The binder covers a patch of loops, strands and a short stretch of helix on the target, a MOSC N-terminal beta barrel domain-containing protein from Actinomycetota. Much of this surface is alanine, glycine and proline, with several acidic side chains among them. The binder is a helical miniprotein of 70 residues.

Target sequence: MVTLESPADGAGNPTVALVRAVRVFPVKGMDAAAARTVRLDGAGVVGDRRHAVVDEAGVLLTADAEPRLRSVSAWLDTDSAVRLDVPGAAPGLGAEAAGAALTEYLGRWVHVTPVDPSRTLDAPVHIVSVQALEAAERGEHEVADCACSLDEPRSNFVVDVRDEAGAAGREEDWIGRRMRIGDAVVEVERKPGHCLGVYAQVVVPGEVQAGDAAVLVP

Starting binder sequence: MDPEDADPRELLHQLYRFFRRRPEDEAAAAFLSRLLERAAAGEPVDLDDPEFRRYLEEAKRSRRFRRSFR

Backbone model:
Amino acid sequence: MVTLESPADGAGNPTVALVRAVRVFPVKGMDAAAARTVRLDGAGVVGDRRHAVVDEAGVLLTADAEPRLRSVSAWLDTDSAVRLDVPGAAPGLGAEAAGAALTEYLGRWVHVTPVDPSRTLDAPVHIVSVQALEAAERGEHEVADCACSLDEPRSNFVVDVRDEAGAAGREEDWIGRRMRIGDAVVEVERKPGHCLGVYAQVVVPGEVQAGDAAVLVP
Amino acid sequence: MDPEDADPRELLHQLYRFFRRRPEDEAAAAFLSRLLERAAAGEPVDLDDPEFRRYLEEAKRSRRFRRSFR
Repeated sequence: MVTLESPADGAGNPTVALVRAVRVFPVKGMDAAAARTVRLDGAGVVGDRRHAVVDEAGVLLTADAEPRLRSVSAWLDTDSAVRLDVPGAAPGLGAEAAGAALTEYLGRWVHVTPVDPSRTLDAPVHIVSVQALEAAERGEHEVADCACSLDEPRSNFVVDVRDEAGAAGREEDWIGRRMRIGDAVVEVERKPGHCLGVYAQVVVPGEVQAGDAAVLVP
Repeated sequence: MDPEDADPRELLHQLYRFFRRRPEDEAAAAFLSRLLERAAAGEPVDLDDPEFRRYLEEAKRSRRFRRSFR
């Protein structure tokens, strides 16, 4: 009978969504590999968009300027080093070898480098619902075409809104509210200008994994 | 275009990326990773392998996968 993840132990606040997927995107513009758990700290999702592809002048490549970046995957290994899967090369290259592979793939010199998150992120956390993604696929949202507009969002959390959500609605209705997701608490702040979902800030650090509850809190 | 009309190395890469993003697909990702390693080493890769064909047919049902070739 007893369950340790009961919503009642969170001061009786109901679960409004379940986490369907958690993601870290270490390199701006690229896809990610599957993750089981992510960690939030005061700056956002640990390891998220802390690298970019740059040319000799330090100019940052984006997926809008270079769409082939969308076919490259990146993840953080157990030592928190960036690994890339570049088309045409063996999987799991470290950053230096990945620079060579990307140079060949893109036909111009580039390399992968750490960058200040102010150059890569609009917000520390991005949340989108399965329901918003499905509605967009049906053509029920007008969102400017961007990397996250359809079935390839680069959102840190994909959440499945529960039927019991009631008046809490979907992620746009959460703006201005705090949400416990797994062990972390975020404050939902605004809609992105050109993407689905919502941006949030971290209030309480913690870990989040698929299957965790999302609960609106005071 | 049609995934099966793509360059075989690109087909293999996109298939790997598709399954690599799904945590429940470890077996598919492992199989495809080994094929990518063989291809990168210049070794032949059997795209008629029934296990490869099964994963390809599964991925082809996804719009996300099909968009990788457009």

All structures and changes in binding described here are computed predictions, not laboratory measurements.

At the start, the binder's first helix lies against target D31, S71 and D85 to P87. Its second helix meets target A90 and P91, and its fourth reaches target D151 and E152. Each variant is compared with the parent sequence, meaning the best design so far, and every replacement is in the binder.

With R17P+R63I+R67N, the modelled interaction gets much weaker. In the parent sequence, binder R17 forms a salt bridge with target D31 and a hydrogen bond to the backbone of target R70. Binder R63 rests against target E137, and binder R67 pairs with target D151. The variant cannot be placed reliably on the target. Lost charge pairing may contribute, as may proline, which lacks the amide hydrogen needed within a helix.

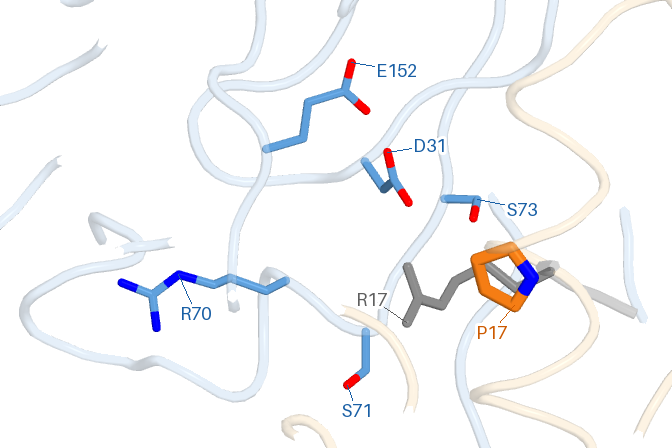
R17P, with the old side chain in gray, the new one in orange and target residues, including D31, R70 and S71, in blue. The close-ups each come from a single predicted structure, whose polar contacts are dashed; the description keeps to bonds found in a majority of the models.

H13M+R64N also weakens the modelled interaction greatly. Binder H13 hydrogen-bonds to the backbone of target S71 and lies along target D85, V86 and P87, while binder R64 contacts target D151 and E152. Methionine cannot supply that hydrogen bond, and asparagine is shorter than arginine and uncharged. Either loss could explain why no dependable complex emerges.

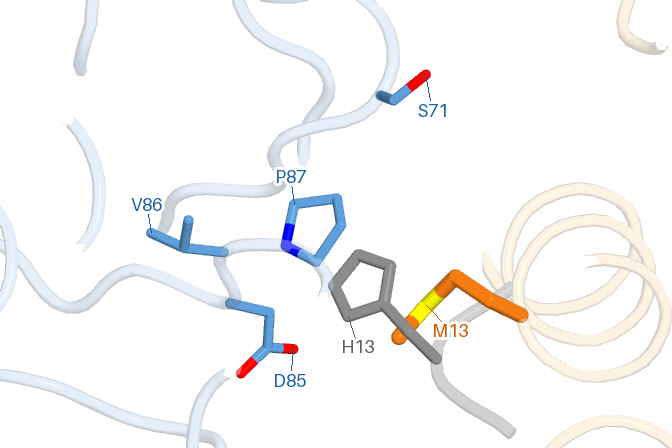
H13M beside target S71, D85, V86 and P87.

Y16L+R63A makes the modelled interaction stronger. Binder Y16 lay against target D85 and P91, which the smaller leucine only grazes, and alanine at 63 gives up the contact with target E137. Binder R20 gains a salt bridge with target D85, although binder Q14 and R21 lose hydrogen bonds to the target. Removing the tyrosine ring may let R20 reach the aspartate, but the replacements are not tested separately. Both enter the parent sequence.

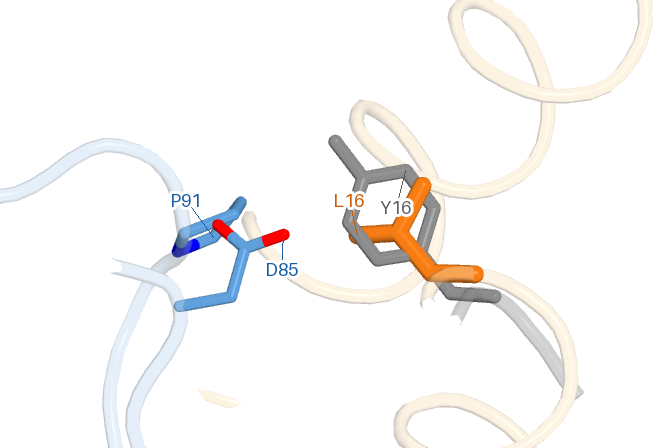
Y16L next to target D85 and P91.

For R20I+E26Q+E37F, the modelled interaction is far weaker. Binder R20 had contacted target A33 and W75 as well as D85, binder E26 had paired with target R36, and binder E37 had rested on target P91. Neither isoleucine nor glutamine can keep a salt bridge. That is a plausible cost, though the variant's placement is too uncertain to show what the new side chains do.

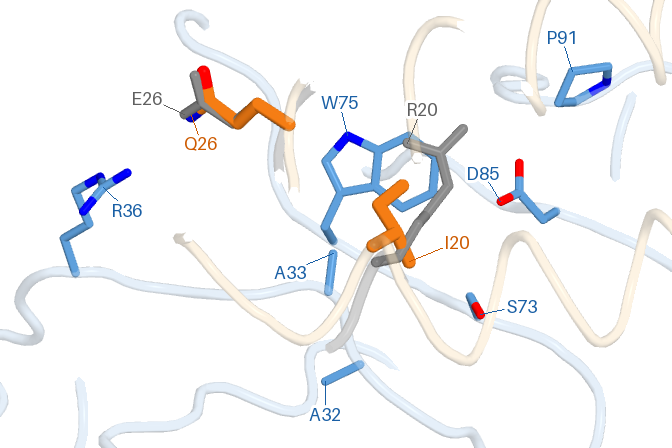
R20I and E26Q overlaid on the parent's pose, near target A33, R36, W75 and D85.

L16Y+L36R+A40E sharply weakens the modelled interaction. Binder L36 and A40 normally make nonpolar contacts with target P91 and A90, respectively, and the variant has no settled position. Tyrosine at 16 was compatible with the starting complex, so suspicion falls mainly on the new charges, which would face a loop with no charged side chain at its tip.

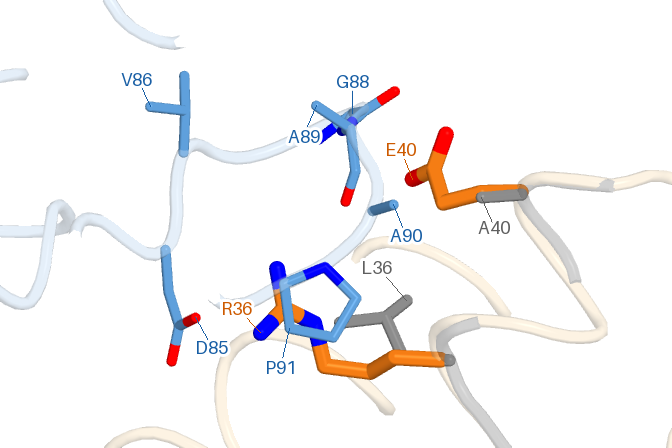
L36R and A40E superimposed on the parent's pose, by target G88, A89, A90 and P91.

The variant H13I+R21H+E26Y gives a much weaker modelled interaction. Isoleucine cannot reproduce the hydrogen bond from binder H13 to target S71. The other replacements remove the arginine that pairs with target D31 and E152 and the glutamate that pairs with target R36. No reliable arrangement is found, perhaps because polar anchors are withdrawn across the site at once.

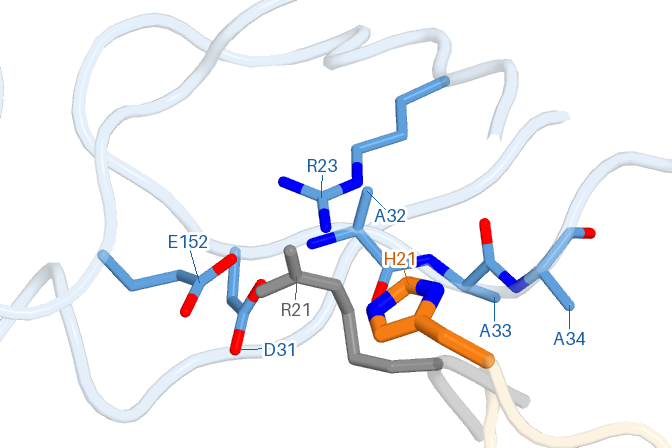
R21H laid onto the parent's pose, with target R23, D31 and E152 nearby.

After R9V+L16I+A63R, the modelled interaction becomes far weaker. Binder R9 had hydrogen-bonded to the backbone of target G88, which valine scarcely reaches. Isoleucine at 16 remains in marginal contact, and the restored arginine at 63 hydrogen-bonds to the backbone of target E137. The lost bond at 9 and the low helix propensity of beta-branched residues may both matter, but the contacts alone do not explain so large a decline.

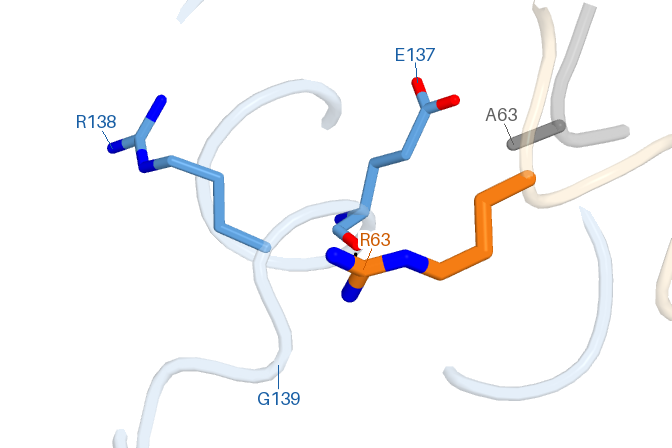
A63R alongside target E137, R138 and G139.

E10R+R21L leaves the modelled interaction much weaker. Binder E10 only brushes target P87 in the parent sequence, whereas binder R21 forms salt bridges with target D31 and E152. Putting leucine beside those carboxylates seems the likelier reason that the variant fails to dock convincingly, although the charge reversal at 10 cannot be excluded.

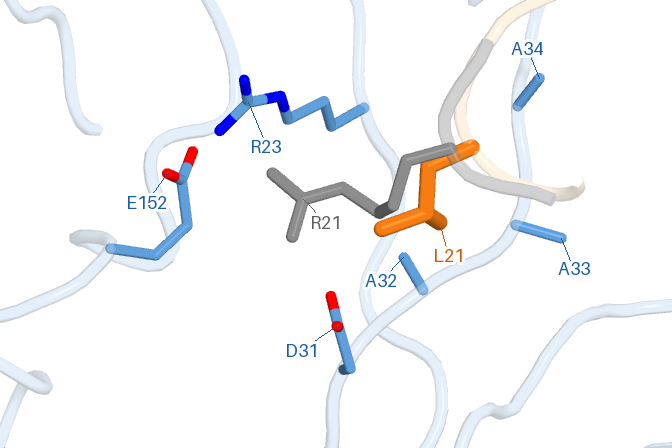
R21L overlaid on the parent's pose, among target R23, D31, A32 and E152.

With R20M+P23G+L36M, the modelled interaction is essentially unchanged. Methionine at 20 loses the salt bridge to target D85 but keeps the contacts with target A33 and W75 and the main-chain hydrogen bond with target A34. Glycine at 23 largely gives up proline's contact with that alanine. Meanwhile, methionine at 36 reaches target G88 as well as P91, and binder Q14 regains a hydrogen bond to target S71. A long, flexible chain apparently can stand in for arginine at 20, though the gains may be masking a loss. The parent sequence is retained.

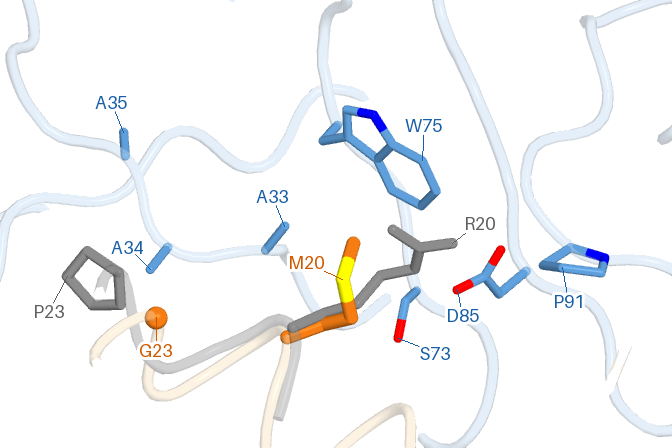
R20M and P23G near target A33, A34, W75 and D85.

R20F+R67A makes the modelled interaction far weaker. The arginines that pair with target D85 and D151 are both gone, and the binder's position becomes uncertain. Since the methionine variant managed without a charge at 20, the rigid phenyl ring or the lost salt bridge at 67 is the more likely cause.

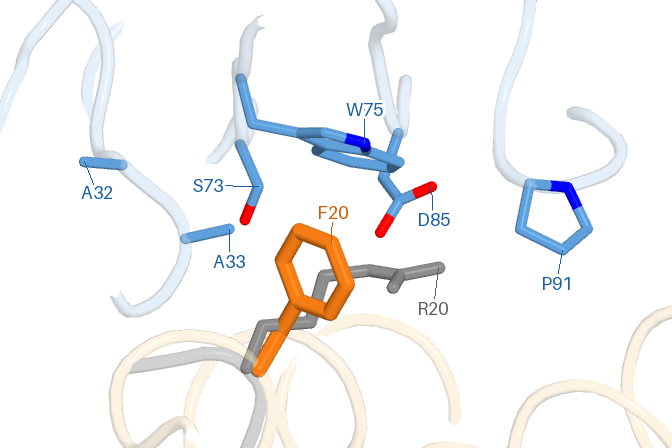
R20F placed on the parent's pose, beside target A33, S73, W75 and D85.

R20Y+R21P likewise brings a large weakening of the modelled interaction. A bulky ring replaces the flexible chain lying against target A33 and W75. Proline at 21 removes the charge facing target D31 and may distort the end of the helix, where the binder's backbone bonds to target A34. No trustworthy complex is available to distinguish these effects.

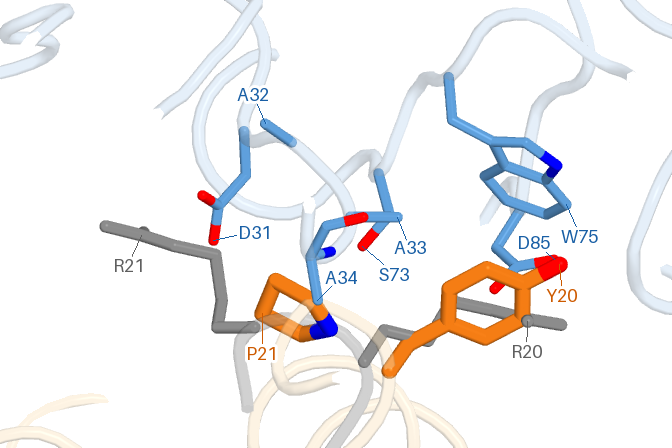
R20Y and R21P superimposed on the parent's pose, near target D31, A34, W75 and D85.

In the L16F+R20Y variant, the modelled interaction is again much weaker. Binder positions 16 and 20 both face target D85, so aromatic rings at both may crowd each other, and no clear docking results. Every variant with a ring at 20 has fared poorly, although each carries another replacement too.

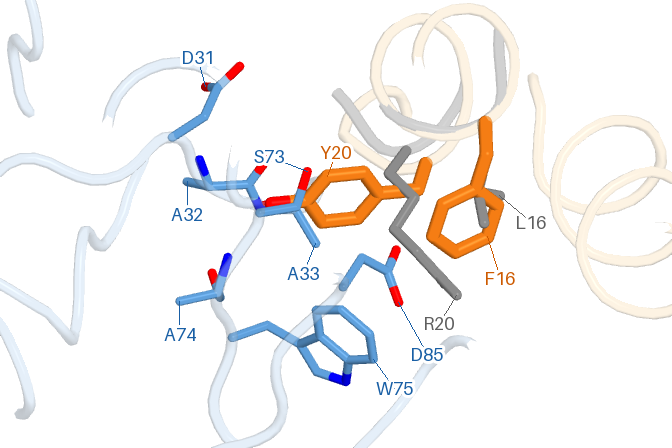
L16F and R20Y laid onto the parent's pose, by target A33, S73, W75 and D85.

R21E+R64F greatly weakens the modelled interaction. Glutamate puts a negative charge where binder R21 paired with target D31 and E152, and phenylalanine removes the salt bridge from binder R64 to target E152. The variant has no well-defined placement, consistent with this acidic region favoring positive partners.

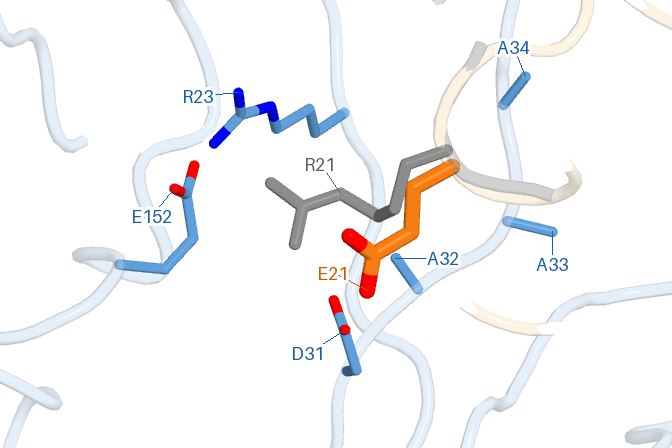
R21E overlaid on the parent's pose, near target R23, D31 and E152.

With R9Y+H13Y+E24G, the modelled interaction gets stronger. Where binder R9 bonded only to target G88, tyrosine hydrogen-bonds to the backbone of target V86, G88 and A89 and lies against P87 to A89. Tyrosine at 13 keeps histidine's contacts and adds a hydrogen bond to the backbone of target D85. Position 24 goes from no consistent contact to a light touch on target R36. The tyrosines plausibly suit this loop because its small residues leave the backbone accessible to both ring and hydroxyl, though no single replacement can be credited. All three join the parent sequence.

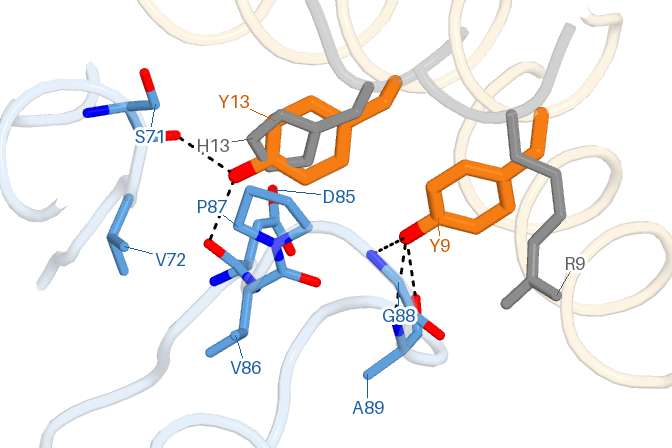
R9Y and H13Y with target S71, V72 and D85 through A89.

Y9F+Y13F+R67F yields a weaker modelled interaction. The phenylalanines preserve most of the ring packing but, lacking hydroxyls, lose the hydrogen bonds to the target backbone. Phenylalanine at 67 loses the salt bridge with target D151 and finds no lasting contact. This supports a role for the tyrosine hydroxyls, although their contribution cannot be separated from that of binder R67.

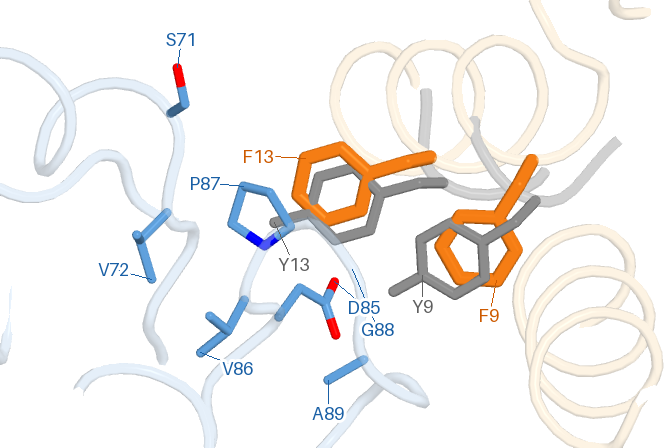
Y9F and Y13F beside target S71 and D85 through A89.

The best design overall is the starting sequence with R9Y+H13Y+Y16L+E24G+R63A. Its modelled interaction is much stronger than that of the starting binder, and its interface is predicted with confidence.

Final binder sequence: MDPEDADPYELLYQLLRFFRRRPGDEAAAAFLSRLLERAAAGEPVDLDDPEFRRYLEEAKRSARFRRSFR

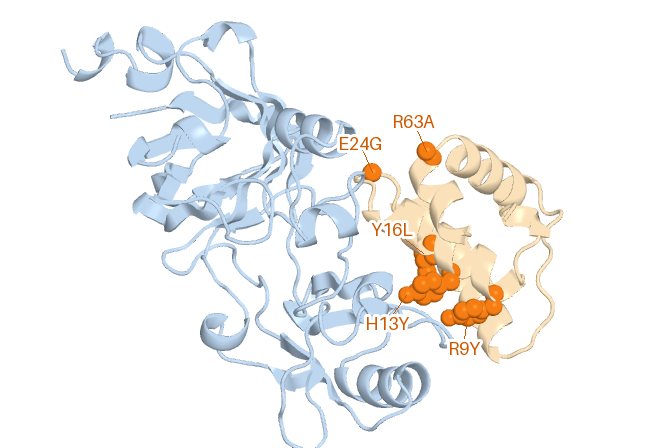
The whole final complex, with the target in pale blue, the binder in pale orange and side chains that differ from the start as orange spheres.

For this target, the predictions favor a binder whose first helix carries most of the interface. Tyrosines at binder positions 9 and 13 cover the target's D85 to A89 segment and hydrogen-bond to its backbone, while a modest side chain such as leucine suits 16. Position 20 favors a long, flexible residue against target A33 and W75: arginine also pairs with target D85, and methionine appears tolerable.

Around this core, the favored pattern is complementary charge, with binder R17 and R21 facing target D31, binder R64 and R67 facing target E152 and D151, and binder E26 facing target R36. Nonpolar residues at binder positions 36 and 40 suit target P91 and A90. Because the replacements come in groups, the cautions are inferences, but the predictions argue against proline at 17 or 21, rings or beta branching at 20, charges at 36 and 40, loss of hydrogen bonding at 9 and 13, and removal of the positive charges that face target D31, D151 and E152.